Side-chain swaps in a minibinder against a DUF177 domain-containing protein

The binder covers a mixed surface on a DUF177 domain-containing protein from Lactobacillaceae: a hydrophobic strand, an acidic loop leading into it, and helices and loops bearing both nonpolar and charged side chains. All structures and outcomes here are computed predictions, untested by experiment.

Target sequence: MEWTLSELRRFEDEPMHLQRTLDLKNAMKKRFPQQILAISPVQVDGFVTYDRGDATVAMQIKATVTVPSTRSLLPVELGLDFSFTESYTSDPAHLDRYDTENDLVFVLADGQTPIKFDEAVMENIIEQIPSRVLTPEEKAGASMPNGKDWDVKEEGSTDQEEVNSVDPRLAKLKELFPDQDKED

Starting binder, 70 residues: DNIPYYDLALLYKDKDGIYFLRLIRTDGSYYLRRLPITDEELEDVKNMIREYVKEGWIEEFEYRDETEEN

Predicted complex (target, then binder):
Amino acid sequence: MEWTLSELRRFEDEPMHLQRTLDLKNAMKKRFPQQILAISPVQVDGFVTYDRGDATVAMQIKATVTVPSTRSLLPVELGLDFSFTESYTSDPAHLDRYDTENDLVFVLADGQTPIKFDEAVMENIIEQIPSRVLTPEEKAGASMPNGKDWDVKEEGSTDQEEVNSVDPRLAKLKELFPDQDKED
Amino acid sequence: DNIPYYDLALLYKDKDGIYFLRLIRTDGSYYLRRLPITDEELEDVKNMIREYVKEGWIEEFEYRDETEEN
Repeated sequence: MEWTLSELRRFEDEPMHLQRTLDLKNAMKKRFPQQILAISPVQVDGFVTYDRGDATVAMQIKATVTVPSTRSLLPVELGLDFSFTESYTSDPAHLDRYDTENDLVFVLADGQTPIKFDEAVMENIIEQIPSRVLTPEEKAGASMPNGKDWDVKEEGSTDQEEVNSVDPRLAKLKELFPDQDKED
Repeated sequence: DNIPYYDLALLYKDKDGIYFLRLIRTDGSYYLRRLPITDEELEDVKNMIREYVKEGWIEEFEYRDETEEN
């Protein structure tokens, strides 16, 4: 599904509540054939707002993806439950409204260029997939101390979390920036 | 379709010496990000973008230095 900014203008006073199940199976496999073996129906629940010529999409996403194990390429199912927020403008002068270091803002080519919601959802799903994915059996074997290929010396509970921090579409580009994590 | 996320990553240093990254889609829409980087970090940033091109996330990369333009 997609919208133009002019179509969304009717939601200036009240946000559009979008609650939908998307079938992205064919599109995800076509676009990400090496990363996506299967995907469930994608549940989206959130709001599209319009303010002073700009639109903001804020969505909660729930899906199950099947991806190849990083070690063995065997199928692994991942349950995804996350949110994203993206803003859209057709006027570059509106960028002053946003924190361009931290906000995801797209400048549309013109007021007739559609916001491609299904593509935004697919791109955000791929960003949630860890760069290291192991089967339950591989995780059990990986904790065995017989000269393993990955670091078992840490408390080990962070393997999936470390991988998640690496791979959002913007977080890959965040590696180009100073550390923006709130360490302090 | 077999289209990358972005057709062009345009990294540029503006006339005030501030670095920006513009990620441009096929339809001409773009994401703009101000990069708080130094001149010494520039080659590392270029190399990271080149890796995204190699991985197929970005089709093409270009750098411009607008401090050298009229």

Each step makes one or more swaps in the reference, meaning the best design so far, and is judged against it.

1. When introduced into the starting binder, L to F at position 35 greatly impairs predicted binding. The loop leucine rests against target F177, whereas the phenylalanine variant cannot be placed reliably on the target. The ring may be too bulky, but there are no dependable contacts to confirm this.

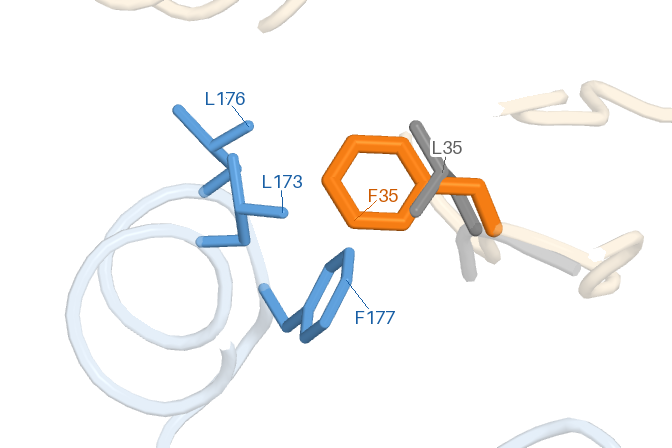
L to F at position 35, overlaid on the earlier pose, with the old side chain gray, the new one orange and target L173, L176 and F177 blue. In every panel, a dashed line is a polar contact in that particular model; some don't hold up in repeat predictions, and the text doesn't count them.

2. Carrying Y to F at position 5, the binder is predicted to bind more strongly than the reference. This loop residue keeps target F32, E123 and I126 and trades R31 for E127, while the pose shifts and binder L35 leaves target F177. Shedding the hydroxyl may suit the nonpolar part of this patch. The variant becomes the reference.

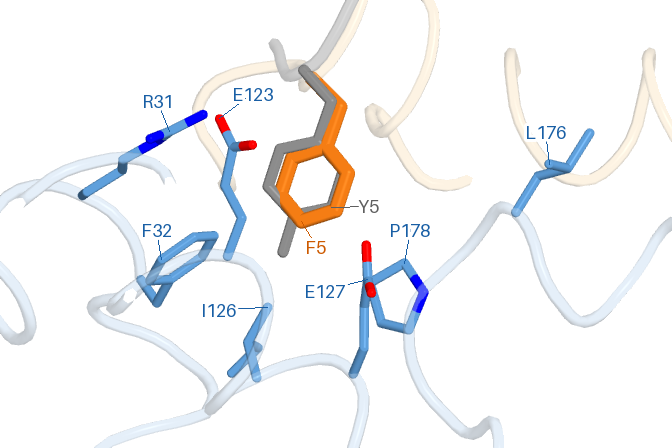
Y to F at position 5, among target R31, F32, E123, I126 and E127.

3. Benchmarked against the reference, the variant with R to L at position 34 ranks lower for predicted binding. The arginine, on the binder's third strand, makes a backbone hydrogen bond with target T100 and a salt bridge with E101. Leucine only grazes both, and new contacts elsewhere, with target R169, L173 and F177, apparently fail to compensate.

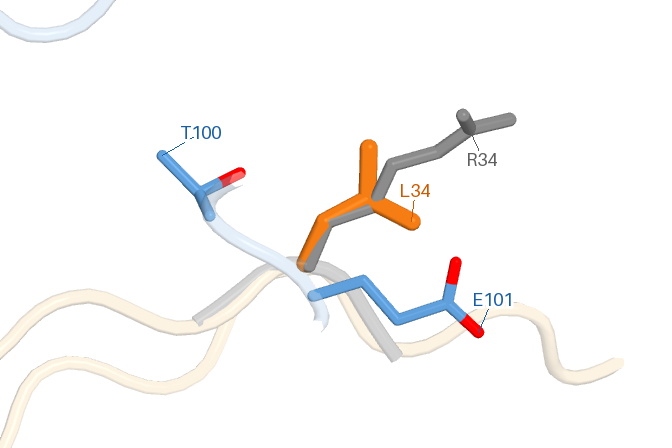
R to L at position 34, beside target T100 and E101.

4. Y to L at position 31 seems to enhance modelled affinity greatly. On the third strand, leucine keeps the tyrosine's contacts with target L104, V105 and F106 and adds L176. Binder Y6 and W57 also reach target F177, and binder D27 forms a salt bridge with target K116. The smaller nonpolar side chain may let the surfaces settle closer together. This swap is carried forward.

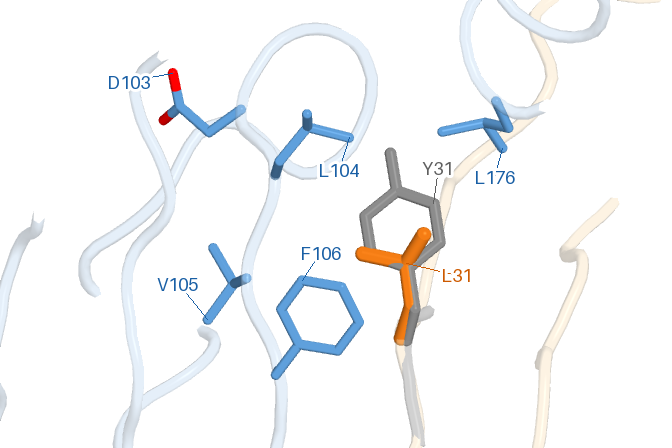
Y to L at position 31, with target L104, V105, F106 and L176.

5. With P to Y at position 4, F to V at position 5 and W to F at position 57, computed affinity is far lower than the reference's. Among these loop residues, Y4 gains a backbone hydrogen bond to target R31, which proline hardly reaches. V5 loses target I126, E127 and P178, and F57 meets target I126 in place of F32, F177 and P178. Shrinking two large side chains plausibly costs packing, but no single swap can be blamed.

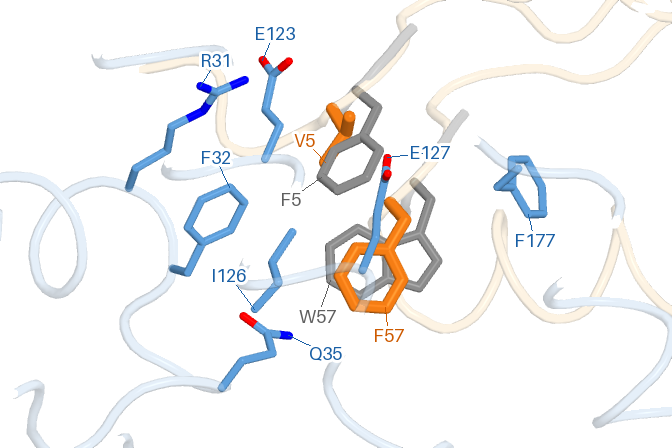
F to V at position 5 and W to F at position 57, near target F32, E123, I126 and F177.

6. Relative to the reference, I to Q at position 3 makes the predicted interaction neither noticeably stronger nor weaker. Both loop residues lie against target R31 and pair with its backbone, a bond that needs no particular side chain. Binder W57 loses target F177 at no evident cost, and the reference stays.

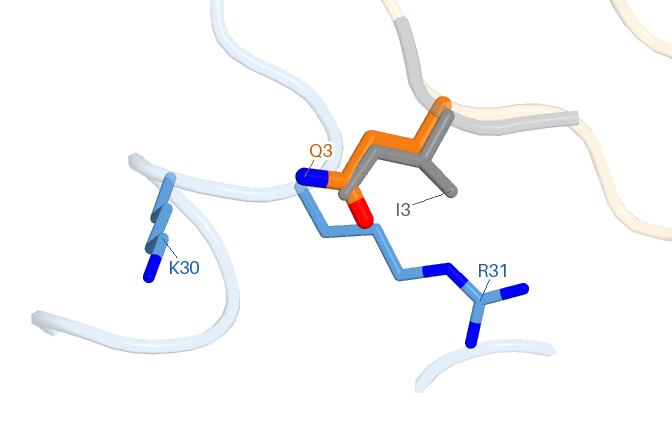
I to Q at position 3, next to target K30 and R31.

7. Introducing W to H at position 57 impairs predicted binding. Tryptophan spans target F32, F177 and P178, while histidine merely brushes Q35, and binder R33 and R34 lose contacts too. The smaller, more polar ring probably cannot cover this hydrophobic cluster.

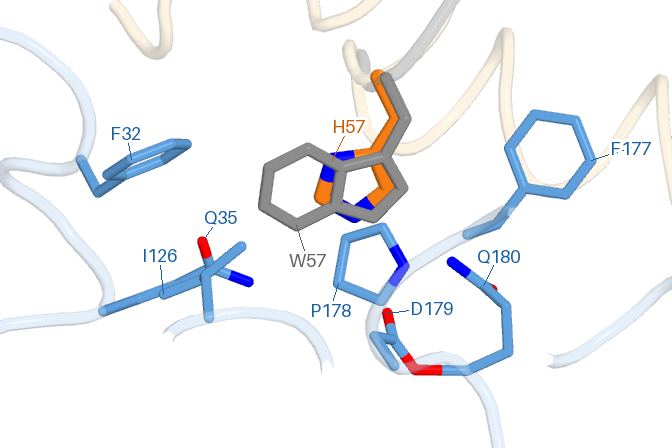
W to H at position 57, amid target F32, Q35, F177 and P178.

8. Carrying L to W at position 32, the binder is expected to be weaker than the reference. This third-strand residue keeps target L95 and adds contact with T100 and a backbone hydrogen bond with V105, while binder R33 comes away from target E101. Tryptophan's bulk may be awkward here, but the contacts do not clearly explain the decline.

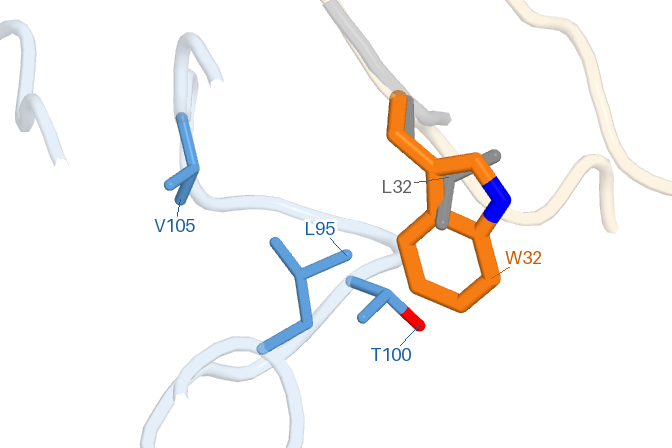
L to W at position 32, with target L95, T100 and V105.

9. Set against the reference, the variant with R to Y at position 34 ranks lower for computed binding. Tyrosine scarcely reaches target T100, giving up both the backbone bond there and the salt bridge with E101, and binder W57 loses target F177. As with leucine, a neutral side chain seems a poor partner for the acidic loop.

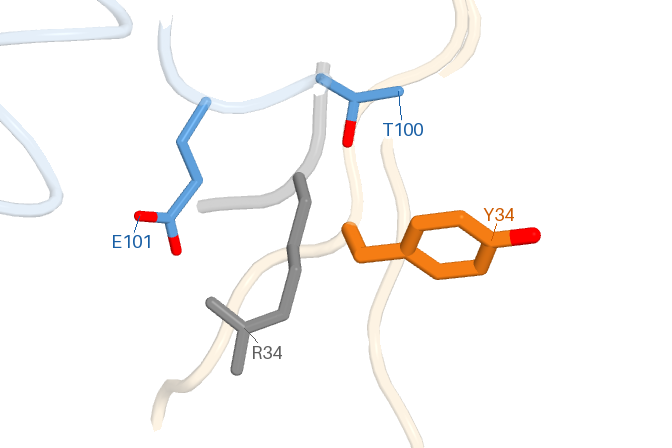
R to Y at position 34, beside target T100 and E101.

10. G to Y at position 28 seems to diminish predicted affinity sharply. Either residue, at the start of the third strand, makes only glancing contact with target A109. Elsewhere, binder D27 loses its salt bridge with target K116, and binder R33 loses target E101 and K172. Glycine can adopt backbone angles that other residues resist, so tyrosine may distort the turn into the strand.

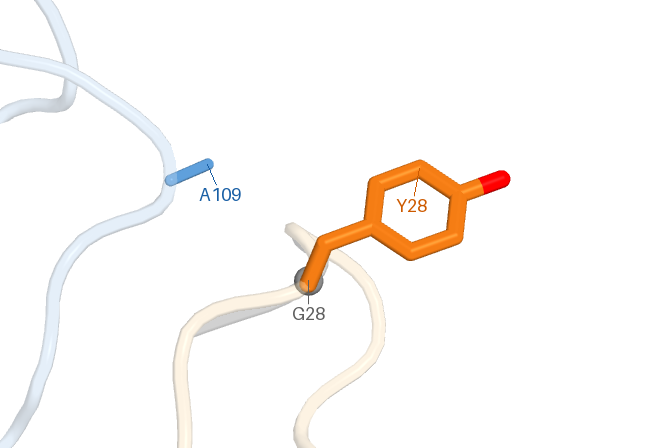
G to Y at position 28, near target A109.

11. With R to Q at position 33, modelled affinity appears about the same as the reference's. On the third strand, arginine lies against target E101 and hydrogen-bonds to the backbones of E101 and K172. Glutamine bonds to the backbones of target T100 and D103 instead, suggesting that hydrogen bonding serves here without a charge. The reference keeps its arginine.

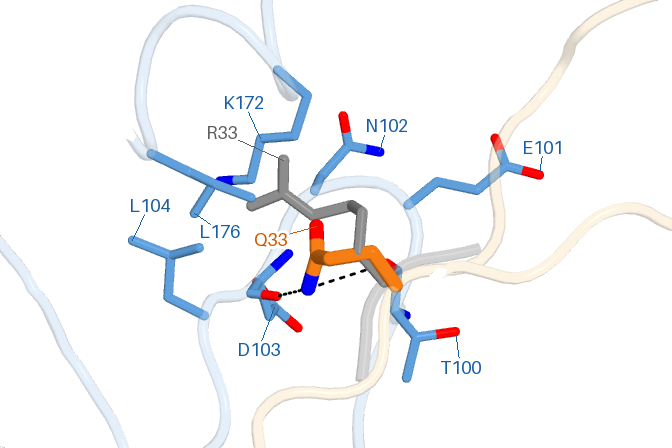
R to Q at position 33, among target T100, E101, D103 and K172.

12. Relative to the reference, N to Q at position 2 leaves the computed interaction about as strong. The loop asparagine touches target F32, while the longer glutamine hydrogen-bonds to target Q35. One peripheral contact seems to replace another, and the swap is not kept.

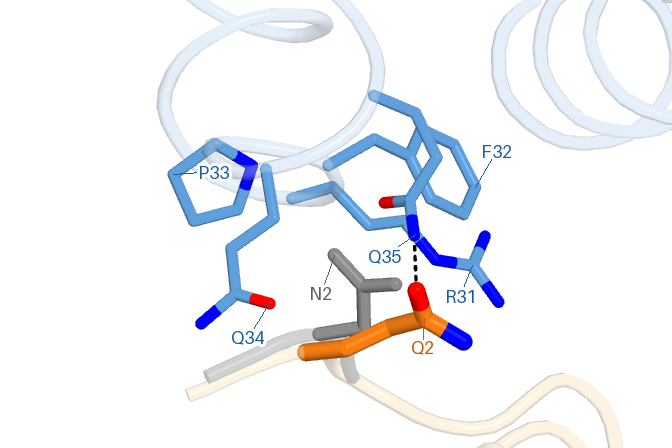
N to Q at position 2, with target F32 and Q35.

13. When introduced into the reference, L to G at position 31 severely impairs predicted binding. Glycine loses target L104 and L176 and only skims V105 and F106. Binder L32 and R33 pick up contacts, but binder F5 loses target E127 and binder Y6 loses target F177. Although leucine outdoes the larger tyrosine, removing the side chain probably leaves a cavity and loosens the strand.

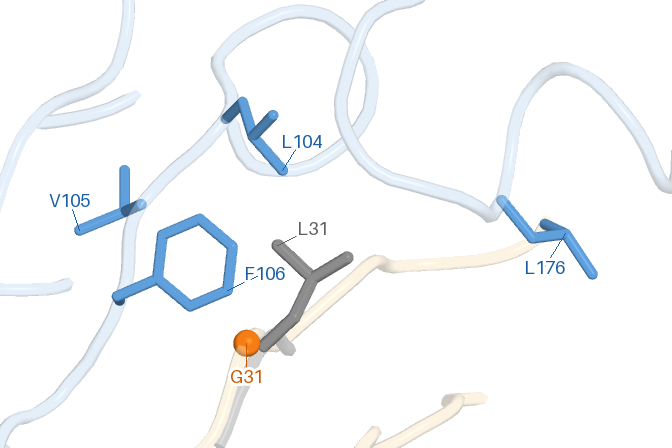
L to G at position 31, facing target L104, V105, F106 and L176.

14. Carrying R to F at position 34, the binder is predicted to be weaker than the reference. Phenylalanine preserves the backbone bond with target T100 and lies against E101, but cannot pair with its charge. Leucine, tyrosine and phenylalanine all forfeit that salt bridge, making its loss the likeliest shared cause.

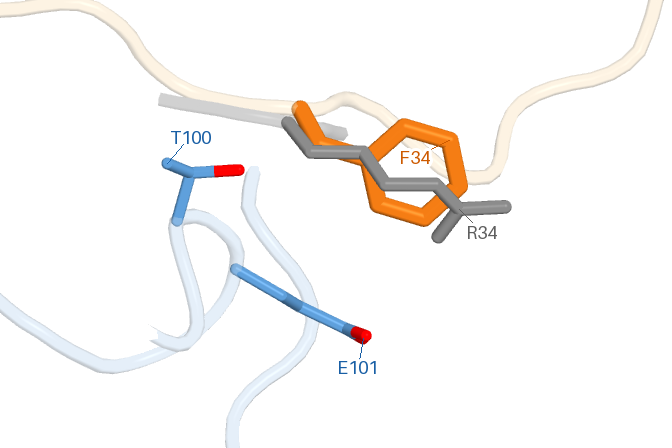
R to F at position 34, beside target T100 and E101.

15. Benchmarked against the reference, the variant with I to R at position 49 ranks far lower for predicted binding. Isoleucine, in the binder's first helix, hardly meets target L173. Arginine reaches target L176, but the pose moves: binder Y52 and W57 gain contacts, while binder L31 loses target L176 and binder F5 loses target P178. A long, charged side chain may disrupt nonpolar packing within the binder or at the interface.

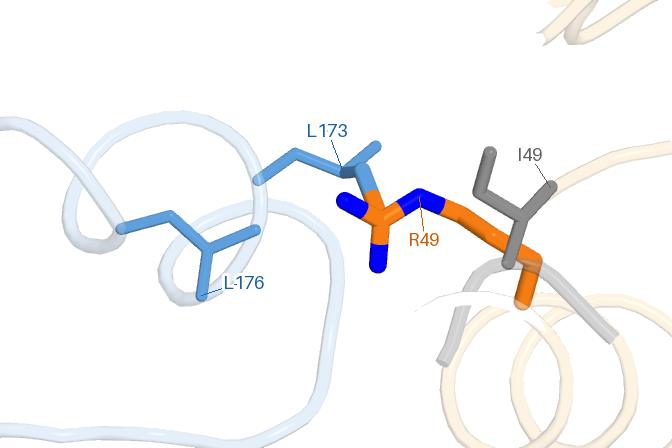
I to R at position 49, near target L173 and L176.

16. Together, D to S at position 1, F to M at position 5 and L to F at position 32 seem to enhance modelled affinity. Position 1 stays at the fringe, near target P33 and Q34. Binder M5 keeps target E123 and E127 but loses F32, I126 and P178. The binder's new F32 retains target L95 and adds T100 and a backbone bond with V105, while binder N2 and R33 bond to the backbones of target Q34 and D103, respectively. Tryptophan at position 32 makes the same contacts as phenylalanine yet fares worse, so these alone do not explain the gain, and no swap can be singled out. All three are kept.

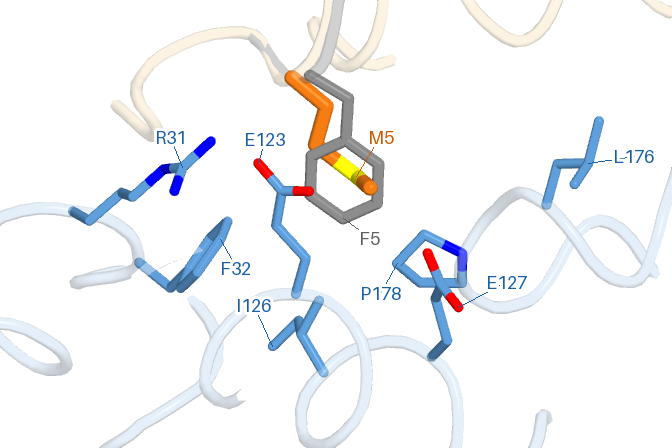
F to M at position 5, among target F32, E123, I126, E127 and P178.

The best design overall comes from step 16 and is predicted to bind far better than the start, from which it differs by carrying S1, M5, L31 and F32.

Final sequence: SNIPMYDLALLYKDKDGIYFLRLIRTDGSYLFRRLPITDEELEDVKNMIREYVKEGWIEEFEYRDETEEN

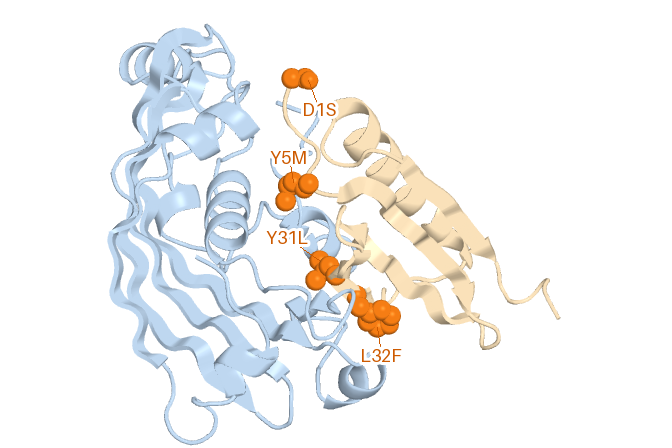
The whole final complex, with the target pale blue, the binder pale orange and the side chains that differ from the start as orange spheres.

The predictions favor a binder whose third strand pairs with the target's strand, through backbone bonds from binder positions 30 and 32 to target V107 and V105. At position 31 they favor a medium-sized hydrophobic side chain, with leucine far ahead of tyrosine or glycine. Position 34 does best with arginine, opposite target E101, and position 57 with tryptophan, spread across target F32, F177 and P178. At position 5, phenylalanine beats tyrosine, while methionine there and phenylalanine at position 32 are supported only as part of a combination. Binder positions 2, 3 and 33 each tolerate glutamine.

The predictions argue against removing the charge at position 34 or putting a small polar ring at 57, and against tyrosine at 28, tryptophan at 32, phenylalanine at 35 and arginine at 49. Binder G28 and I49 are worth preserving even though they make little contact with the target, probably because they help position the residues that do.